Reading an antibody interface on an IrrE-like domain

The target is an IrrE N-terminal-like domain-containing protein from Bacillales, possibly just one domain of it, and the binder is an antibody Fv.

Target sequence: MPNEIKVGGMIYSVVEKEAVIIDDDRNHAGKCNYTECQIELLSSLNPLRKEQTFFHELTHAILYEAGYMYDEHDEDLVDRFAIVAHQVFKDNWSNDVAVDVTMTYGGEEVSRKVHVTGSRL

Starting design: VH: QVQLQQSGAEVKKPGESLKISCKGSGYSFTSYYIGWVRQMPGKGLEWMGIIDPSNSKTRYSPSFQGQVTISADKSISTAYMQWSSLKASDTAMYYCARVGARYSEESSGSSFGLFSIWGQGTMVTVSS VL: DIQMTQSPSTLSASVGDRVTITCRASQSNFYFVAWYQQKPGKAPKLLIYQAFFLQSGVPSRFSGSESGTEFTLTISSLQPDDFATYYCQQKLFFSYTFGQGTKLEIK

Here is the predicted structure of the unmutated complex.
């Protein structure tokens, strides 16, 4: 999992927690907090379910930053979209070096995004 | 203090209509889905459908699509199930349950889809 | 269309016994699995979610496990209060399928 993700000009931190709580309810795999710009993932999820949950919360973040209020997100659409979006990402961008966090030299961060486009777009 | 209060037991004849209710209290009613579960006498649990009370969007189990109508009135924190024409085979216990939070004022999330809070049940008896 | 097959349908055991109840899903993908307890005349009660996490207030003698499409509920030392019917449930999207149930009878 990345430790942050840029969504529409906002930077969301990505953190793992022992419990994910919404409205005092602990029965959640993940959470997207729009005020704090934070995606929470339940730390005890198996790795594949954690990735799937990340895409679910990322879909919420995308919808919010696109101007949809938290109560306008259709959860069935989000679930279905996120599952397919996760697979699209895995199948087509698994060799994308743009997910590299590059080293800092002399206080300057150097990063590079390389697209491998042999089978898509 | 979170609870779901269901309407009382019903005794009906085949062909009659019926609407039963499930009132939520002690929580933000529109922030949670409400699910309905049937239990026929001596049988197991069968999920029937789910409603988002904020927009009244419903999803039905394939076995119950077209058989019942699930609705909600968010102004009084109440969900409903109704039959237009009861059958003897509708004799069962009907539960409503709260299904994990979908959001708060500042966040949205992925629920495990747990039926975490249950109403006490409404017994519906349909006989001649 | 996803189905849960729960076994056994009835299980007789004595206080202190270790008991195991099994559910099998017809397919293995992106499932959330939960276990519920129901006593006669009462609404069901959530015990375990995500196959092995205990709901708040559930005694530690209850545990769950998952292997592929097979899910188990185990009671390590049966107590008189554990006489009930147990249901597994899976969630995929807005599909919530219950197993047939296992009636646990105290000898």
């Amino acid at each position: 999992m990345p430790n942050e993700i840029k969504v529409g000009g906002m930077i969301y931190s990505v953190v793992e927690k022992e419990a994910v709580i919404i409205d005092d309810d602990r029965n959640h795999a993940g959470k997207c907090n729009y005020t704090e710009c934070q995606i929470e993932l339940l730390s005890s999820l198996n790795p594949l379910r954690k990735e799937q949950t990340f895409f679910h919360e990322l879909t919420h973040a995308i919808l919010y930053e696109a101007g949809y209020m938290y109560d306008e997100h259709d959860e069935d659409l989000v679930d279905r979209f996120a599952i397919v979006a996760h697979q699209v990402f895995k199948d087509n961008w698994s060799n994308d070096v743009a997910v590299d966090v590059t080293m800092t030299y002399g206080g300057e961060e150097v990063s590079r995004k390389v697209h491998v486009t042999g089978s898509r777009l | 203090q979170v609870q779901l209060q269901q309407s009382g037991a019903e005794v009906k004849k085949p062909g009659e209509s019926l609407k039963i209710s499930c009132k939520g209290s002690g929580y933000s009613f529109t922030s949670y889905y409400i699910g309905w579960v049937r239990q026929m006498p001596g049988k197991g649990l069968e999920w029937m459908g789910i409603i988002d009370p904020s927009n009244s969007k419903t999803r039905y189990s394939p076995s119950f699509q077209g058989q019942v109508t699930i609705s909600a009135d968010k102004s009084i924190s109440t969900a409903y199930m109704q039959w237009s024409s009861l059958k003897a085979s509708d004799t069962a216990m009907y539960y409503c349950a709260r299904v994990g939070a979908r959001y708060s004022e500042e966040s949205s999330g992925s629920s495990f889809g747990l039926f975490s809070i249950w109403g006490q049940g409404t017994m519906v008896t349909v006989s001649s | 269309d996803i189905q849960m097959t729960q076994s056994p349908s009835t299980l007789s055991a004595s206080v202190g016994d270790r008991v195991t109840i099994t559910c099998r899903a017809s397919q293995s993908n992106f499932y959330f699995v939960a276990w519920y307890q129901q006593k006669p005349g009462k609404a069901p009660k959530l015990l375990i979610y995500q196959a092995f996490f205990l709901q708040s207030g559930v005694p530690s003698r209850f545990s769950g496990s998952e292997s592929g499409t097979e899910f188990t509920l185990t009671i390590s030392s049966l107590q008189p209060d554990d006489f009930a019917t147990y249901y597994c449930q899976q969630k995929l999207f807005f599909s919530y399928t219950f197993g047939q149930g296992t009636k646990l009878e105290i000898k």

The starting design lays its long heavy CDR-H3 loop along a target strand, pairing backbone to backbone at Ala29, Gly30 and Cys32 and reaching the helix that bears His56 and Glu57. The light chain meets target Arg49 and the helix around Asp79 and Ile83. Residues are numbered sequentially along each chain, without an antibody numbering scheme.

All structures and outcomes here come from a prediction model and its interface score, with nothing measured in the lab. Each mutant is compared with the parent, the best design up to that point.

Q: What happens with heavy S28I, E106D and S110Y together with light F93Y?

A: This mutant is far superior by the score and becomes the parent. Heavy Tyr110 keeps serine's backbone bonds and gives up a side-chain bond to target Glu57, but adds packing on Thr53 and Asp79 and hydrogen bonds to Gln52 and Asp79. A long ring with a polar tip plausibly suits this space between helices. Heavy Ile28 only grazes the target, heavy Asp106 keeps its backbone bond, and light Tyr93 packs as before. No single change can be credited.

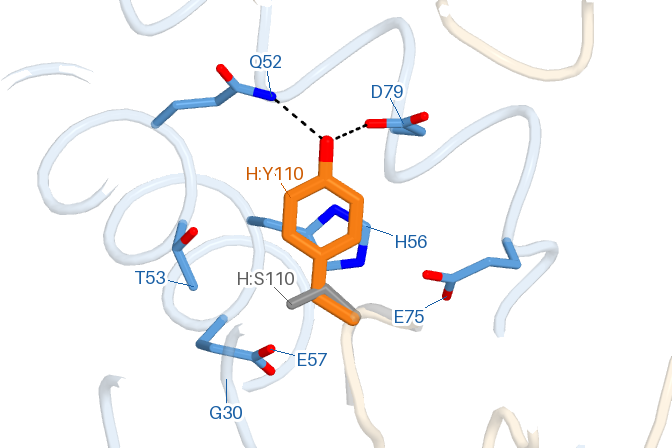
Heavy S110Y, with the old side chain in gray, the new one in orange and target residues including Gln52, Thr53 and Asp79 in blue. Only one of the repeated predictions is pictured each time, with dashes for its possible hydrogen bonds; the text counts only contacts that most of the models share.

Q: How do heavy S104Y, F112Y and L114I fare with light F32M?

A: They are inferior by the score. Heavy Phe112 lies against target Asn27, His28, Ala29, Leu42 and Leu45. Tyrosine bonds to Thr53 but keeps only Ala29 of that set, perhaps because its hydroxyl fits poorly beside the leucines. Heavy Tyr104 gains packing on target Ile22 and Asp23, while heavy Ile114 and light Met32 make no lasting contact.

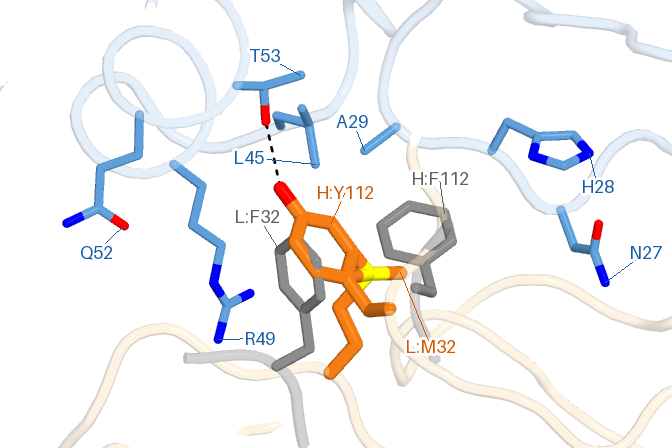
Heavy F112Y and light F32M, shown with target Asn27, Ala29, Leu45 and Thr53.

Q: What about heavy Y110N with light K91Y?

A: By the score, this pair is far inferior. Heavy Asn110 retains the backbone bonds but no longer reaches target Gln52, Thr53 or Asp79. Light Tyr91 loses the salt bridge that lysine makes to the same Asp79. Stripping two partners from that acid may explain the drop.

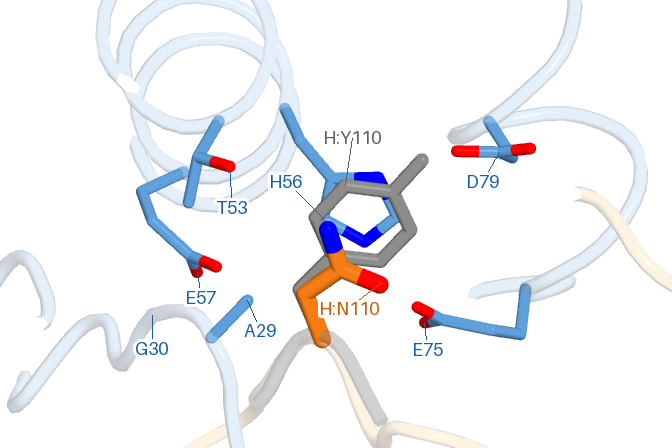
Heavy Y110N among target Ala29, Thr53, His56 and Asp79.

Q: What follows from light Y49R and Y93E?

A: The mutant is far inferior by the score. Light Arg49 bonds to target Asn27 but sits near the like-charged Arg26. Light Glu93 loses all of tyrosine's packing on target Asp79, Arg80 and Ile83. An acid is probably a poor replacement for a ring so close to Asp76 and Asp79.

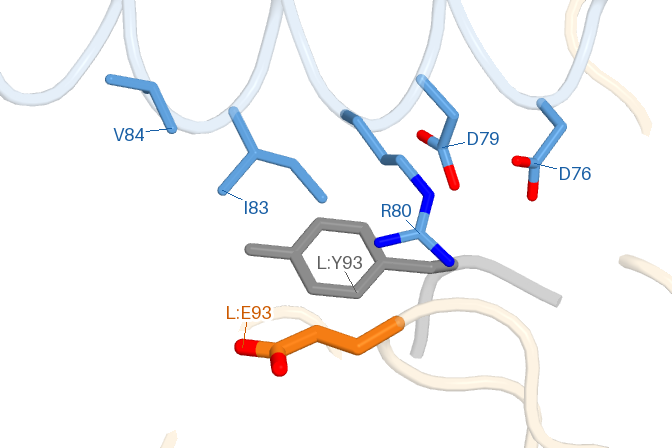
Light Y93E beside target Asp76, Asp79, Arg80 and Ile83.

Q: How does heavy A101N with heavy F112I compare?

A: It is inferior by the score. Heavy Asn101 gains a bond to the backbone of target Ile22 while losing one to Asp25. Heavy Ile112 is still hydrophobic, yet it loses target Leu42, Leu45 and the backbone bond to Asn27, suggesting that reach and shape matter here too.

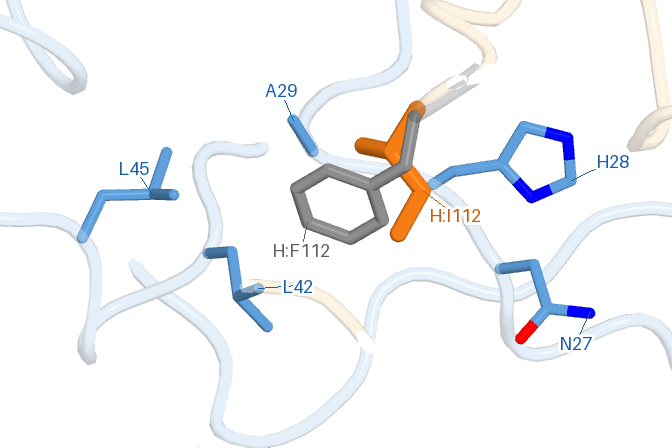
Heavy F112I with target Asn27, His28, Ala29, Leu42 and Leu45.

Q: And light F30H with light F94V?

A: This pair is superior by the score and is carried forward as the new parent. Light His30 trades phenylalanine's packing on target Leu48, Gln52, His86 and Gln87 for packing on Ile83 and a bond from its backbone to Gln52. Light Val94 still rests on target Glu75 and Asp76, and its backbone now bonds to Asp76. Smaller side chains may let both loops settle closer.

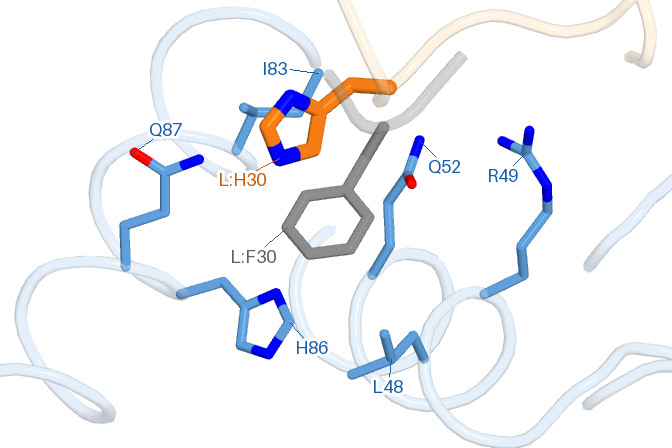
Light F30H near target Leu48, Gln52, Ile83 and Gln87.

Q: What comes of heavy D106E and F112T with light H30F and Y93F?

A: The result is far inferior by the score. Three changes restore starting residues: heavy Glu106 and light Phe93 keep the parent's contacts, while light Phe30 loses the bond to target Gln52. Small, polar heavy Thr112 keeps its backbone bond but leaves target Leu42 and Leu45 uncovered, a likely contributor.

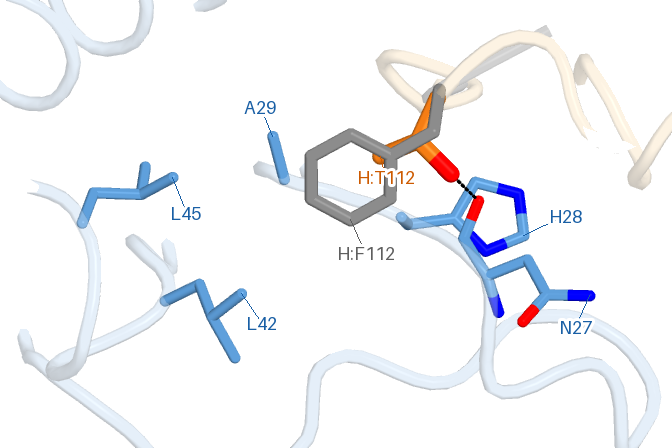
Heavy F112T, drawn with target His28, Ala29, Leu42 and Leu45.

Q: What if heavy Y110S is combined with light H30F, Y93F and V94F?

A: That mutant is far inferior by the score. Heavy Ser110 regains its side-chain bond to target Glu57 but loses Gln52, Thr53 and Asp79. Light Phe30 loses steady contact, Phe93 keeps only target Ile83, and Phe94 loses the bond to Asp76. Only heavy S28I and E106D still differ from the start, so those two seem unable to sustain the gains alone.

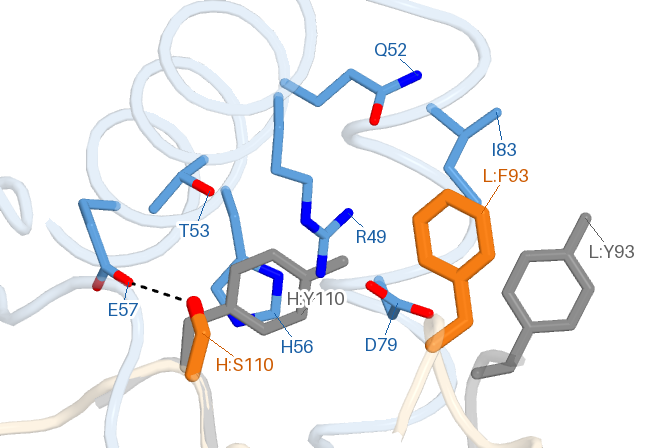
Heavy Y110S and light Y93F with target Gln52, Glu57, Asp79 and Ile83.

Q: How do heavy D106I, S108L and G109N do alongside light Y49F?

A: By the score they are far inferior. Heavy Leu108 packs more widely but loses serine's hydrogen bond to target Tyr34. Heavy Gly109 lies close to many target residues, including Gly30, His56 and Glu57, whereas asparagine packs only on Ile22; there may be little room for a side chain. Heavy Ile106 adds packing on target Thr35, and light Phe49 stays peripheral.

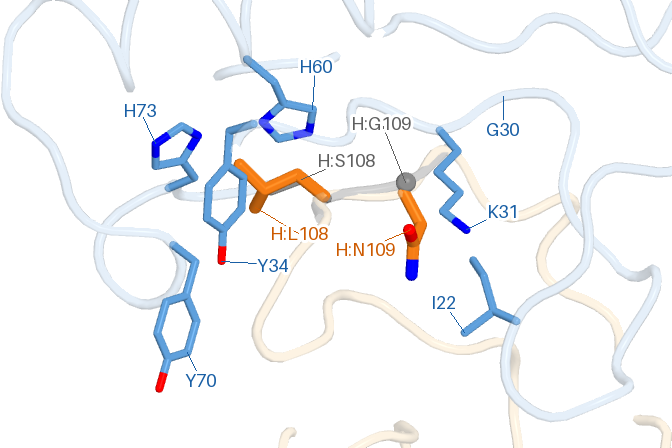
Heavy S108L and G109N among target Ile22, Gly30, Tyr34 and His60.

Q: What is the effect of heavy Y103F with light H30L, F32Y and F53W?

A: The combination is inferior by the score. Heavy Phe103 and light Trp53 pack just as their predecessors do. Light Leu30 loses target Ile83 and the bond to Gln52, and light Tyr32 only brushes Arg49, on which phenylalanine rests. A looser fit of light CDR-L1 is the likeliest reading.

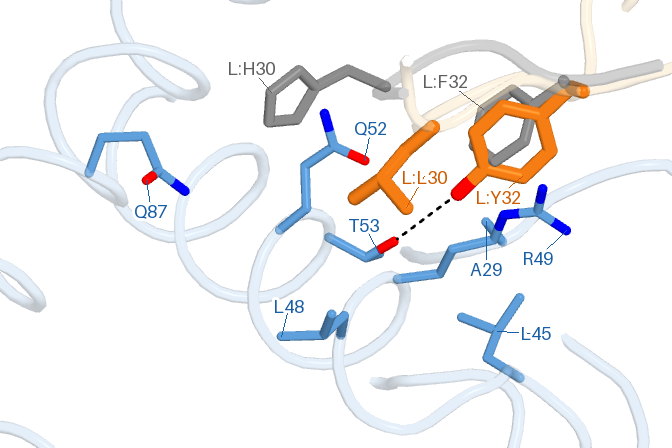
Light H30L and F32Y near target Leu48, Arg49 and Gln52.

Q: Where do heavy G109P and light Y93W lead?

A: To a mutant that is inferior by the score. Light Trp93 preserves tyrosine's contacts. Heavy Pro109 packs on target Ile22, while heavy Tyr32, Ala101 and Tyr110 each lose a contact. Proline's rigid ring may distort a stretch that glycine lets lie close to the target.

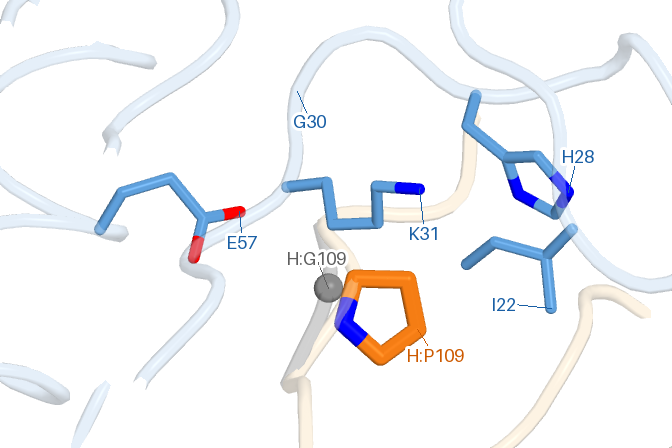
Heavy G109P with target Ile22, His28, Gly30 and Glu57.

Q: What do heavy R59Q and Y103R do?

A: Together they are inferior by the score. Heavy Gln59 removes a like-charge approach to target Arg80, but reduces the salt bridge with Asp76 to a hydrogen bond. Heavy Arg103 gives up the ring's packing on target Tyr70 and Asp71. Either loss could outweigh the relief.

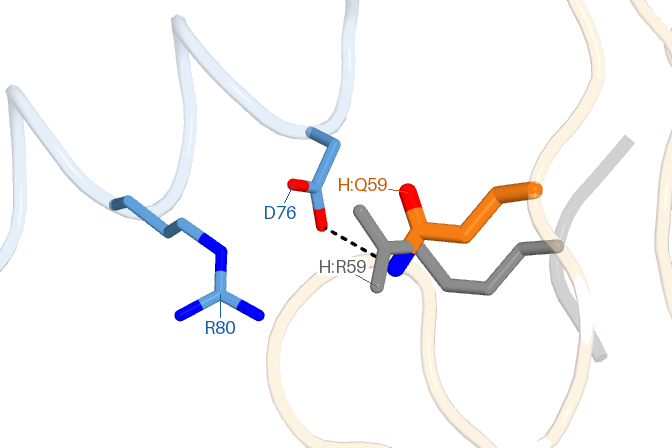
Heavy R59Q beside target Asp76 and Arg80.

Q: How does heavy G100K fare with heavy Y110Q?

A: The score rates it inferior. Heavy Lys100 only skims target Asp23 and Glu75, forming no salt bridge. Heavy Gln110 bonds to target Thr53 and Asp79, but loses the Gln52 bond and much of the packing. It appears to replace tyrosine's polar tip better than its ring.

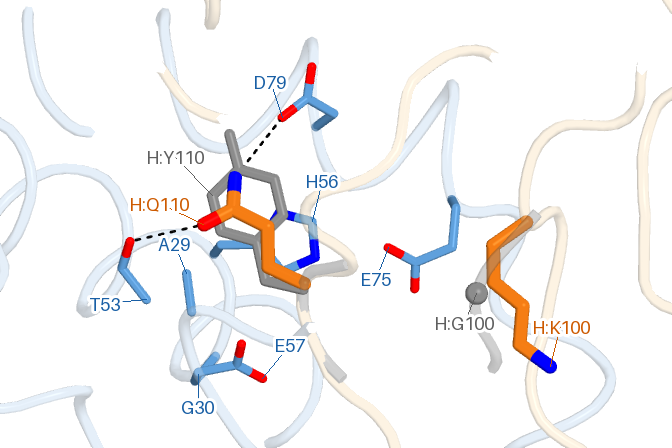
Heavy Y110Q and G100K, shown with target Thr53, His56, Glu75 and Asp79.

Q: What about heavy S107L and Y110F?

A: This mutant is far inferior by the score. Heavy Phe110 keeps most of the packing, but without a hydroxyl it cannot bond to target Gln52 or Asp79. That suggests the ring alone is not enough, although heavy Leu107 also moves from target Lys31 to Ile22 and may share the cost.

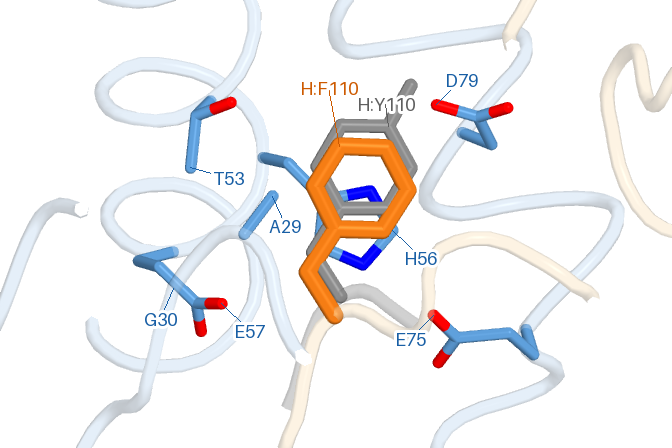
Heavy Y110F among target Gly30, Thr53, His56 and Asp79.

Q: What results from heavy G109Q and Y110K with light F32I and K91R?

A: By the score, a far inferior mutant. The model cannot place it on the target with confidence, so contacts offer no explanation. The parent's close fit at heavy Gly109 and Tyr110 may simply not survive replacing both.

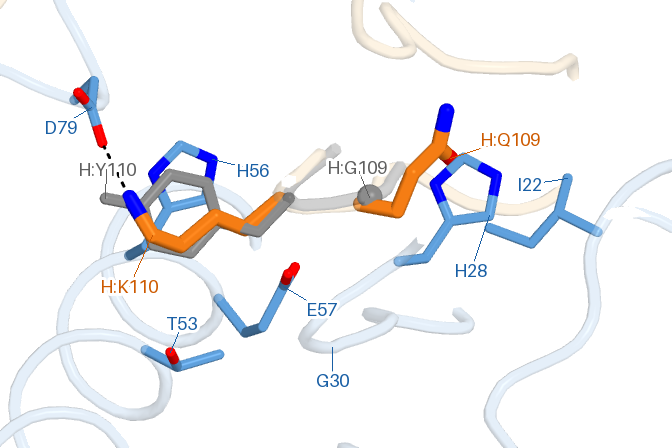
Heavy Y110K and G109Q, drawn with target Gly30, His56, Glu57 and Asp79.

Q: How do heavy Y33H, S104G and S111G perform with light F53H?

A: They are inferior by the score. The three heavy positions make only faint contact to begin with, and light His53 swaps packing on target Ser44 for a hydrogen bond. These contacts explain little. Extra glycines might loosen CDR-H3, where heavy Ala101 loses its hold on target Ile22 and Asp25.

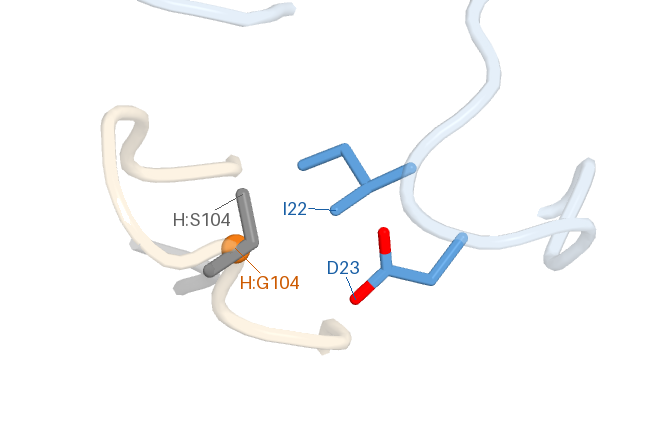
Heavy S104G near target Ile22 and Asp23.

The best design overall carries heavy S28I, E106D and S110Y and light F30H, F93Y and F94V. It is far superior to the start by the score, and its interface is predicted with confidence.

Final design: VH: QVQLQQSGAEVKKPGESLKISCKGSGYIFTSYYIGWVRQMPGKGLEWMGIIDPSNSKTRYSPSFQGQVTISADKSISTAYMQWSSLKASDTAMYYCARVGARYSEDSSGYSFGLFSIWGQGTMVTVSS VL: DIQMTQSPSTLSASVGDRVTITCRASQSNHYFVAWYQQKPGKAPKLLIYQAFFLQSGVPSRFSGSESGTEFTLTISSLQPDDFATYYCQQKLYVSYTFGQGTKLEIK

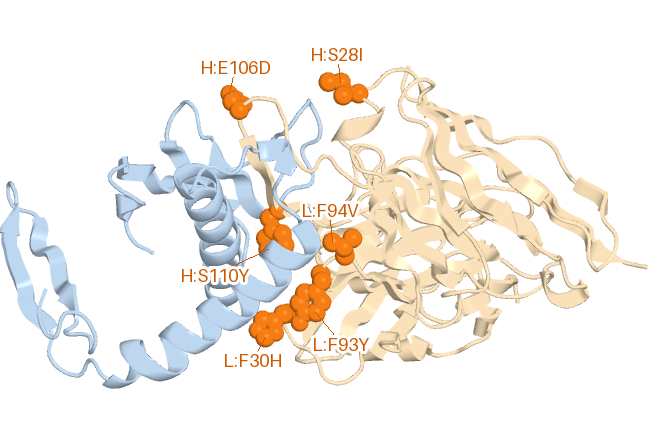
The whole final complex, with the target in pale blue, the binder in pale orange and side chains that differ from the start as orange spheres.

For this target, the predictions favor a heavy CDR-H3 that pairs its backbone with the stretch from Asn27 to Tyr34. Heavy position 110 does best with tyrosine, its ring on target Thr53 and His56 and its hydroxyl toward Gln52 and Asp79. Heavy 112 favors phenylalanine, which reaches target Leu42 and Leu45. Nearby, the preferred pattern is serine at heavy 108, glycine at 109 and a ring at 103.

On the light chain, the predictions favor an aromatic residue at 93 over target Asp79, Arg80 and Ile83, with histidine at 30 and valine at 94 as a pair. Heavy Lys57 and Arg59 complement target Asp74 and Asp76, and light Glu66 complements Arg49.

The choices to avoid appear to be losing either the ring or the hydroxyl at heavy 110, shrinking or adding polarity to heavy 112, crowding heavy 109, and placing like charges together at light 49 or 93. Every mutant combines several changes, so these preferences remain inferences about predicted binding.